Mutating a nanobody against a Geminicoccus cupin

The target is a cupin domain-containing protein from Geminicoccus, possibly one domain of a larger chain. The site in question consists of beta strands and neighbouring loops. All structures and binding outcomes here are computed by a model, and none is measured in the laboratory.

Target sequence: MTNPRPQAFDPDLAIPPEGEATLEGYASDDGVLTTGTWTHAGGRLSAEFAYDEVCILLSGHVRLTDHSGYTAEFKAGETFVIPKGFKGTWETIEPVLKHYVIFDPSRKTS

Starting nanobody: QVQLVESGGGLVQPGRSLRLSCAASGYSISGKSMAWYRQAPGKQRELVASINSHGTKLYADSVKGRFTISRDNGKNTVYLQMNSLKPEDTAVYYCNVPSPNYWGQGTQVTVSS

Predicted starting complex, target first:
Amino acid sequence: MTNPRPQAFDPDLAIPPEGEATLEGYASDDGVLTTGTWTHAGGRLSAEFAYDEVCILLSGHVRLTDHSGYTAEFKAGETFVIPKGFKGTWETIEPVLKHYVIFDPSRKTS
Amino acid sequence: QVQLVESGGGLVQPGRSLRLSCAASGYSISGKSMAWYRQAPGKQRELVASINSHGTKLYADSVKGRFTISRDNGKNTVYLQMNSLKPEDTAVYYCNVPSPNYWGQGTQVTVSS
């Protein structure tokens, strides 16, 4: 029998010169809570979020725009939530290093 | 040992469609993010689309509305449906698992008249 152990997010995931990188971290046994680190070098991505995601932005600058034109911007040091159902554009203005926490109760049967 | 094997590439005329597959073996894709990248001759490799374990899909602007990424965890396979192909889509397409950073060997897609 082994007690579960605390684990850190990986702060050292390198931002590639292009594209994205992901390092998955913790996942609860039922998959409802997952964490990790995501990087994105730059540019615009179309995104649809099927779950709530807490974003902890370690470096970078991001602009989120929905289909109505509503825009929110976040910079290094900020923590924000992308709520379930968001559809729009993720624009990486400056290279992003972010920790994320995903809450997805649809993975649980009860 | 982990292998990612891409298939479905080929030579097609502009406006046509292709469906790429990436079959994983020795590794379960459940709970993992999966991605498609492409690299044209003399160009840097670029992200085309990604899908996480919860179904969030990200697309490069250059393929938005034309390409669709999907996954079938039961078949341990990720797909890229490529519609309305253009000559600028010509590249080697790679399947990627970002963590732990696994890559396939690639499949050639050529769009030419």

Residues are numbered sequentially along each chain, not by an antibody scheme. All mutations are in the nanobody, whose binding loops are CDR1, CDR2 and CDR3. Each mutant is made from the best design so far and compared with it. The model cannot place the starting nanobody on the target with confidence.

What happens on mutating serine 33 to leucine in CDR1 and threonine 56 to lysine in CDR2? The mutant ranks worse. One side chain becomes hydrophobic and the other positive, but neither design docks reliably, so contacts cannot explain the result.

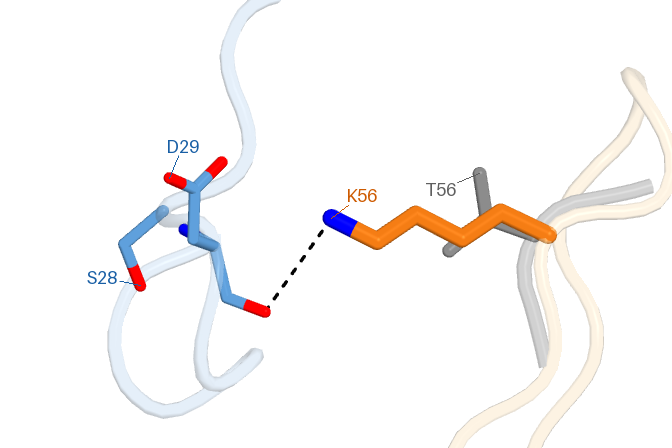
Threonine 56 to lysine near target Ser28 and Asp29, with the old binder laid onto the new pose, the old side chain gray, the new one orange and target residues blue. Dashes in these pictures mark polar contacts in a single prediction; a bond that most other predictions lack is treated as absent in the text.

How does lysine 32 to glutamine, in CDR1, fare? It is a predicted loss. A positive charge is removed, but with the pose still uncertain, no particular interaction can be blamed.

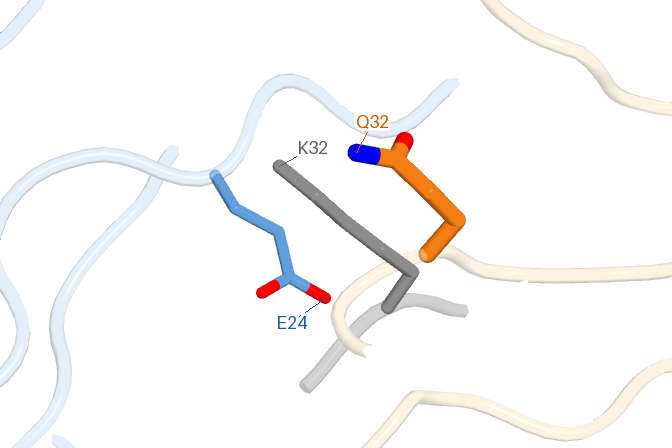
Lysine 32 to glutamine, with target Glu24.

What about serine 33 to glycine together with serine 99 to leucine, in CDR3? The pair scores below the starting design. Two hydroxyls disappear, and again there is no dependable pose to interpret.

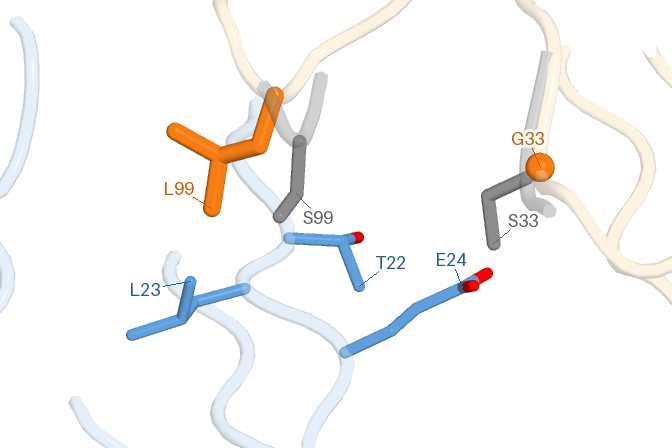
Serine 33 to glycine and serine 99 to leucine, with target Thr22, Leu23 and Glu24.

What follows from threonine 56 to asparagine plus proline 100 to arginine, in CDR3? This is a predicted gain, and the mutant becomes the best design so far. A credible pose emerges, in which Asn56 rests against target Phe49 and hydrogen bonds to Glu53 and the Ala50 backbone, as suits a polar amide. The nanobody's Arg100 has no stable partner. Both mutations are carried forward, and neither can be credited alone.

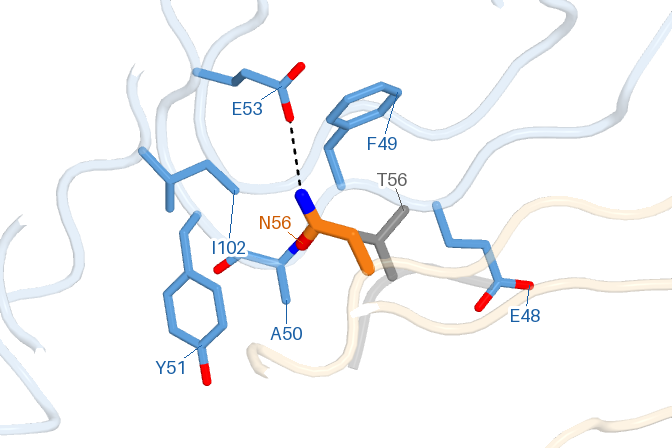
Threonine 56 to asparagine, with target Phe49, Ala50, Tyr51 and Glu53.

How does lysine 32 to glutamine behave in this new background? It ranks worse. Either side chain only grazes target Glu24. The nanobody's Asn52 and Asn56 pick up contacts with target Tyr51, while its Ser99 loses a hydrogen bond to Glu24. Lysine's charge may be useful near this acidic residue even without close contact.

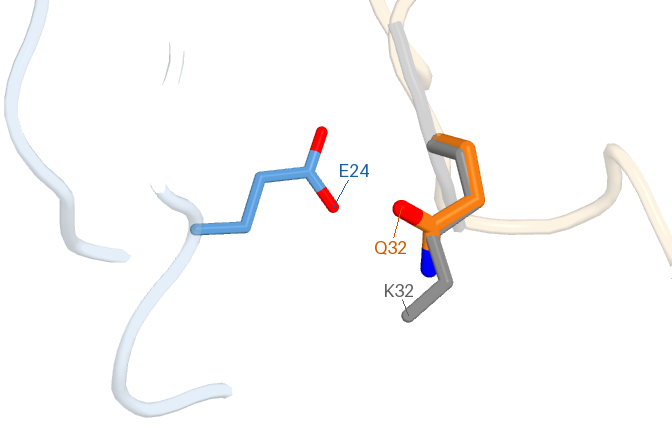
Lysine 32 to glutamine, shown with target Glu24.

Suppose lysine 32 to glutamine is combined with serine 53 to glycine, in CDR2? The predicted loss is large, and the pose becomes uncertain. Besides Lys32 brushing target Glu24, the nanobody had a hydrogen bond from the Ser53 backbone to target Arg107. Glycine's flexibility may compound the cost of losing the lysine.

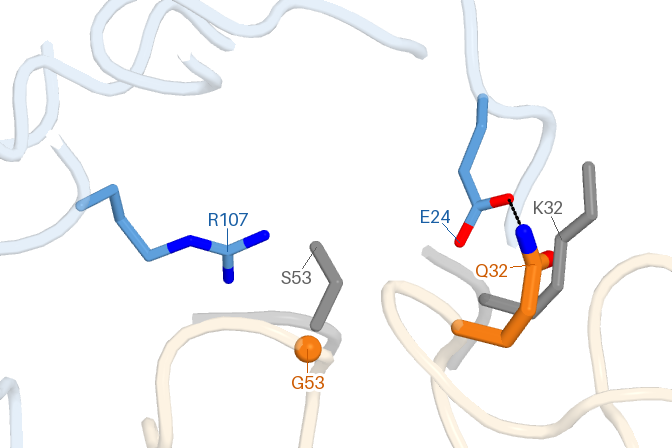
Lysine 32 to glutamine and serine 53 to glycine, with target Glu24 and Arg107.

What does leucine 58 to histidine do in CDR2? It scores far below the best design so far. Leu58 lies against target Trp38, Leu45 and Ala47, whereas the mutant has no reliable placement. A polar ring probably suits this hydrophobic patch poorly.

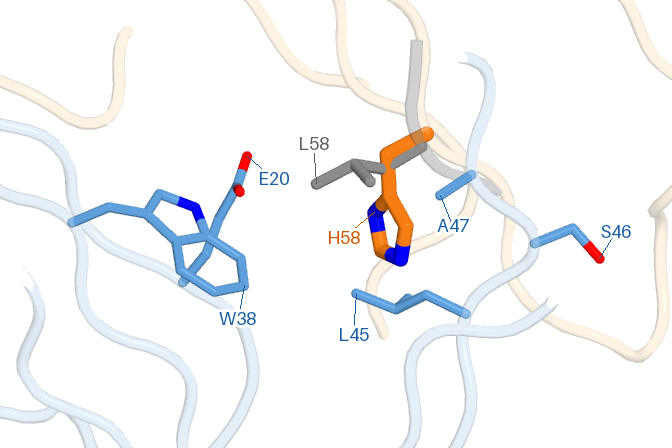
Leucine 58 to histidine, laid onto the earlier design's pose, with target Trp38, Leu45 and Ala47.

Where do serine 33 to asparagine and serine 99 to tyrosine leave the design? It ranks far worse and no longer docks convincingly. The nanobody's Ser33 had touched target Thr22 and bonded to Glu24 through its backbone. Its Ser99 had paired backbones with Thr22 and also hydrogen bonded to Glu24. Larger residues may crowd this strand, though their separate effects are unknown.

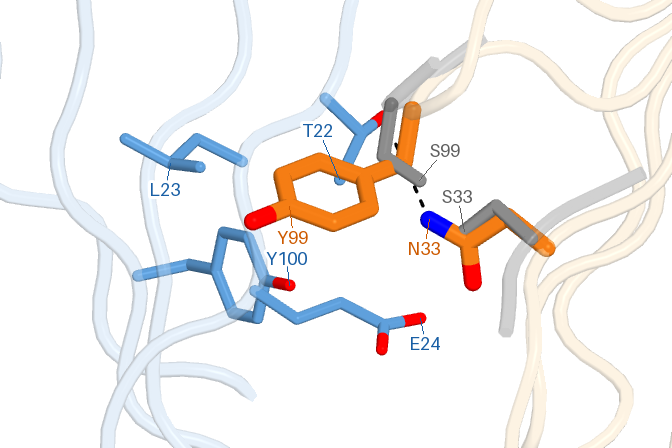
Serine 33 to asparagine and serine 99 to tyrosine, with target Thr22, Leu23 and Glu24.

And serine 99 to methionine on its own? This is predicted to be strongly deleterious. The model loses confidence in the pose that held Ser99 against target Thr22 and Glu24. Methionine is longer and lacks a hydroxyl, which suggests that this spot favors a small polar residue.

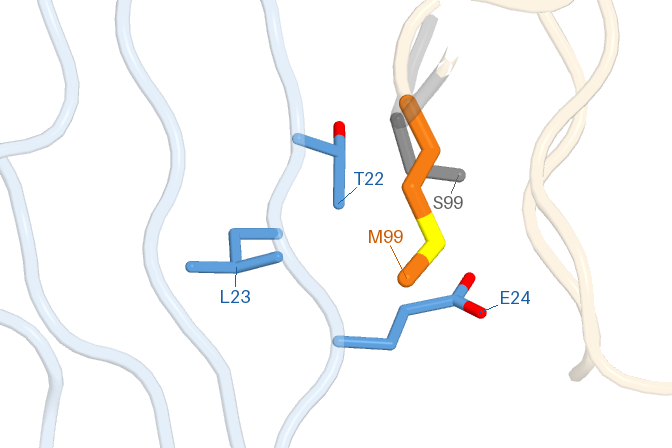
Serine 99 to methionine, with target Thr22, Leu23 and Glu24.

What comes of glycine 31 to serine, in CDR1, with serine 99 to arginine? The result is a predicted loss, with no trustworthy pose. The nanobody's Gly31 had only skimmed target Glu24. Arginine could in principle pair with that glutamate, but its bulk may disturb the backbone pairing with Thr22. Either mutation could be responsible.

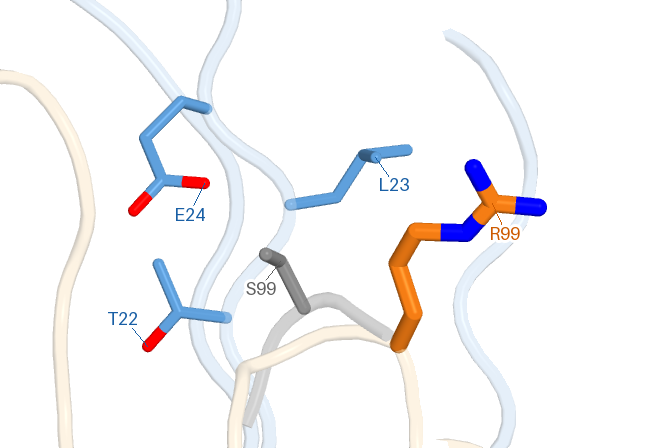
Serine 99 to arginine, with target Thr22, Leu23 and Glu24.

How does leucine 58 to valine compare? It ranks far worse, and its placement is unresolved. Valine is hydrophobic too, but shorter, and may not reach across target Trp38, Leu45 and Ala47. Taken with the histidine result, this suggests that both shape and nonpolar character matter here.

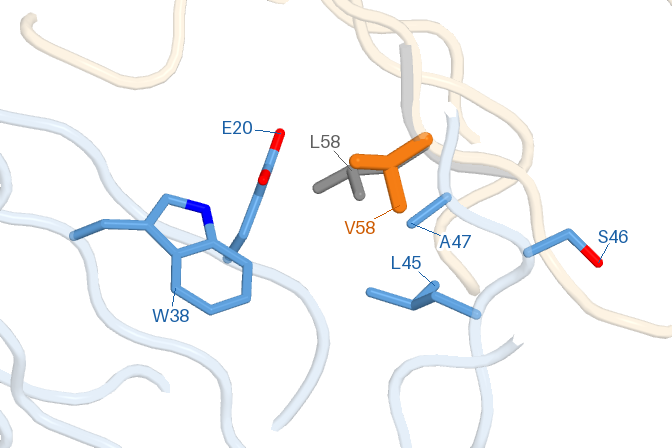
Leucine 58 to valine, laid onto the earlier design's pose, with target Trp38, Leu45 and Ala47.

What is the effect of serine 53 to glycine with asparagine 56 to threonine? The pair is predicted to be neutral and is not kept. Gly53 lacks the backbone bond to target Arg107, and Thr56 retains the contact with Phe49 but not the bonds to Ala50 and Glu53. Those hydrogen bonds therefore seem dispensable, unless the two mutations offset each other.

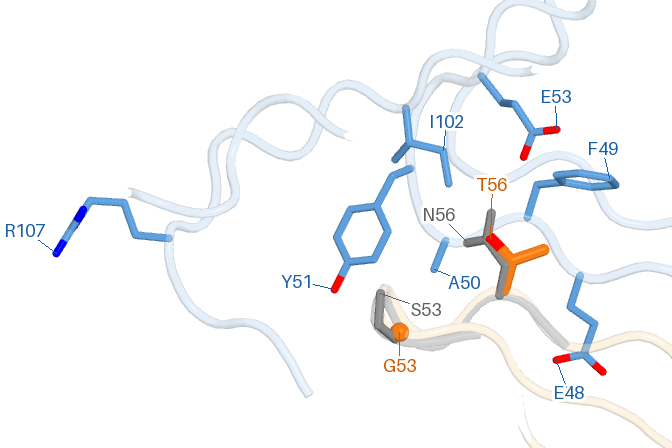
Serine 53 to glycine and asparagine 56 to threonine, with target Phe49, Ala50, Glu53 and Arg107.

What happens with proline 98 to glycine, in CDR3? It brings a large predicted gain and becomes the best design so far. Pro98 made only glancing contact with target Glu20, Ala21 and Thr22, whereas Gly98 forms a backbone hydrogen bond with the backbone of Thr22. Glycine has the amide hydrogen that proline lacks and no side chain, which probably lets the loop lie close along the strand. The nanobody's Ser33 gains a hydrogen bond to target Glu24, and its Asn52 gains one to Tyr51. Its Asn56 shifts onto Tyr51, leaving Phe49, Ala50 and Glu53.

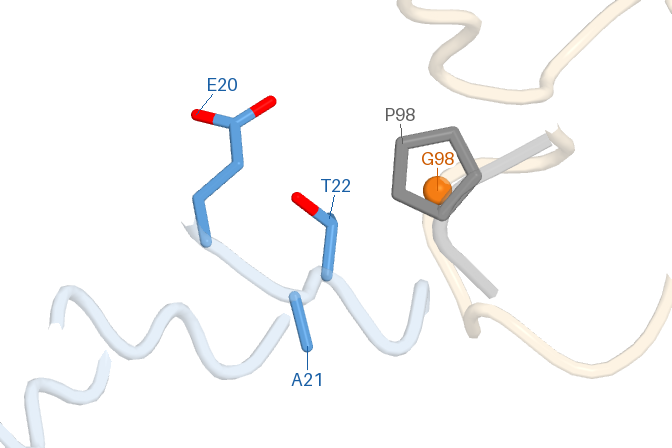
Proline 98 to glycine, with target Glu20, Ala21 and Thr22.

How does the design respond to glycine 98 to tyrosine? The mutant scores far below it. The pose that paired Gly98 with target Thr22 gives way to an uncertain one, plausibly because an aromatic ring cannot fit between the chains.

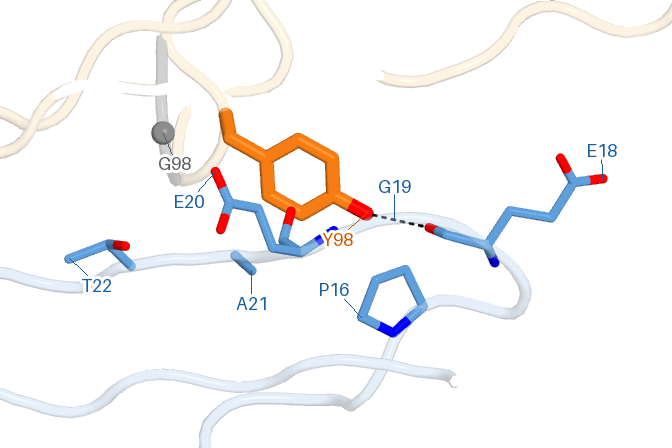
Glycine 98 to tyrosine, with target Glu20, Ala21 and Thr22.

What about alanine 35 to isoleucine, in CDR1? It ranks about the same, so alanine stays. Isoleucine presses against target Glu20, which alanine hardly reached, and the nanobody's Leu47 gains contact with Gly19. There is room, but hydrophobic bulk beside a charged residue apparently adds little.

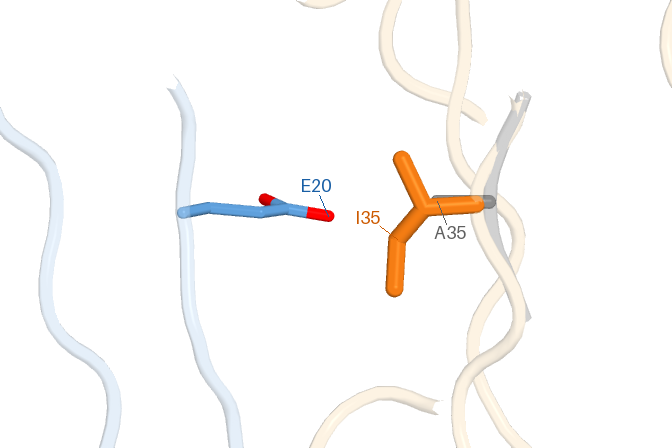
Alanine 35 to isoleucine, with target Glu20.

What results from tyrosine 59 to phenylalanine, in CDR2, with arginine 100 to lysine? Together they give a large predicted loss. Phe59 keeps tyrosine's backbone pairing with target Ser46. In the best design so far, Arg100 lies against target Pro16 and Ala21, hydrogen bonds to the backbones of Glu18 and Glu20, and forms a salt bridge with Glu18. Lys100 holds no lasting contact, and the bonds from Ser33 to target Glu24 and from Gly98 to target Thr22 are also lost. This points to arginine's flat guanidinium group, which offers more hydrogen bonds than lysine's amine, although neither mutation is tested alone.

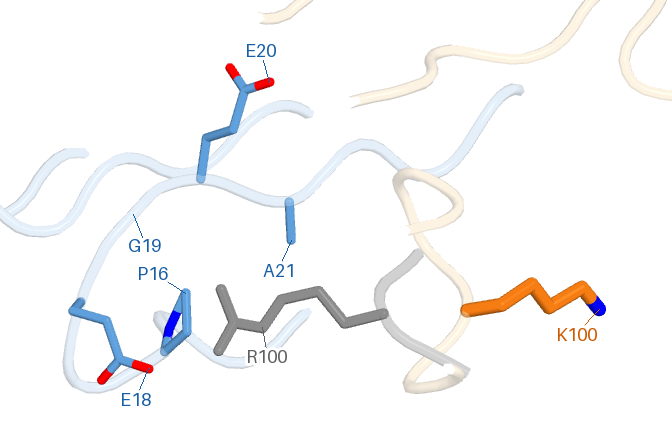
Arginine 100 to lysine, with target Pro16, Glu18, Glu20 and Ala21.

And glycine 98 to valine? It is predicted to be strongly deleterious. Valine nestles against target Glu20, Ala21 and Thr22, but positions 98 and 99 both lose their backbone pairing with Thr22. The nanobody's Ser33 loses its Thr22 contact and a hydrogen bond to Glu24, while Ser99 gains one to Glu24. Even this modest branched side chain seems to hold the backbones apart.

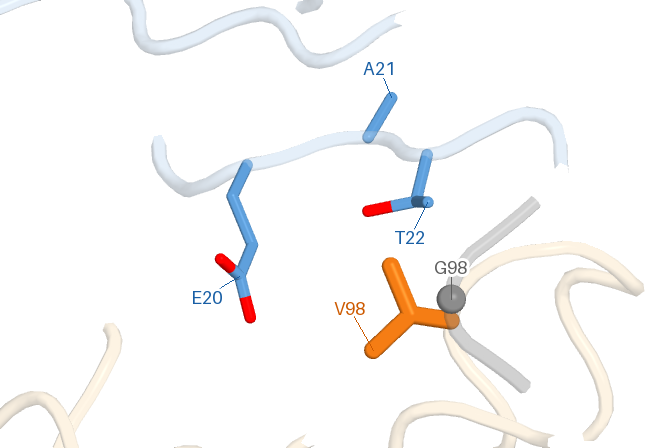
Glycine 98 to valine, with target Glu20, Ala21 and Thr22.

The best design overall carries threonine 56 to asparagine, proline 98 to glycine and proline 100 to arginine. It ranks far better than the start, with a confidently predicted interface.

Final nanobody: QVQLVESGGGLVQPGRSLRLSCAASGYSISGKSMAWYRQAPGKQRELVASINSHGNKLYADSVKGRFTISRDNGKNTVYLQMNSLKPEDTAVYYCNVGSRNYWGQGTQVTVSS

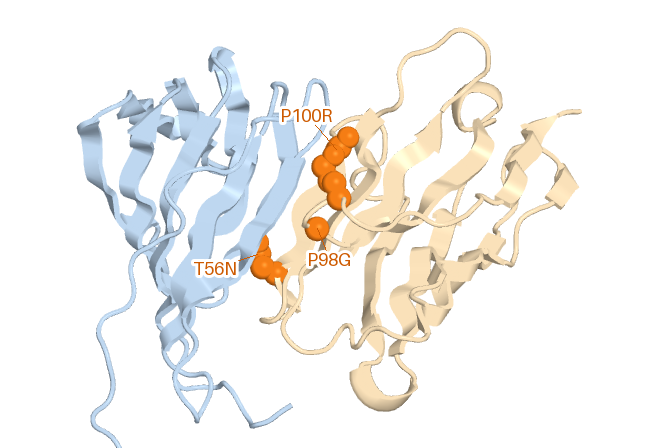
The whole final complex, with the target pale blue, the nanobody pale orange and the side chains that differ from the start as orange spheres.

The predictions favor a binder that lies backbone to backbone with target Thr22, using glycine at 98 and a small serine at 99. They favor arginine at 100 to engage target Glu18 and the nearby backbone, leucine at 58 to cover Leu45 and Ala47, and retaining Lys32 and Ser33 near Glu24.

Other nanobody residues support the modelled interface without being tested individually. His54 hydrogen bonds to target Thr34, Asp104 and Arg107, Tyr59 pairs backbones with Ser46, and Tyr37 and Ser50 bond to Glu20. Positions 35, 53 and 56 appear more tolerant. The predictions argue against proline or added bulk at 98, large residues at 99, a shorter or polar residue at 58, glutamine at 32 and, less certainly, lysine at 100.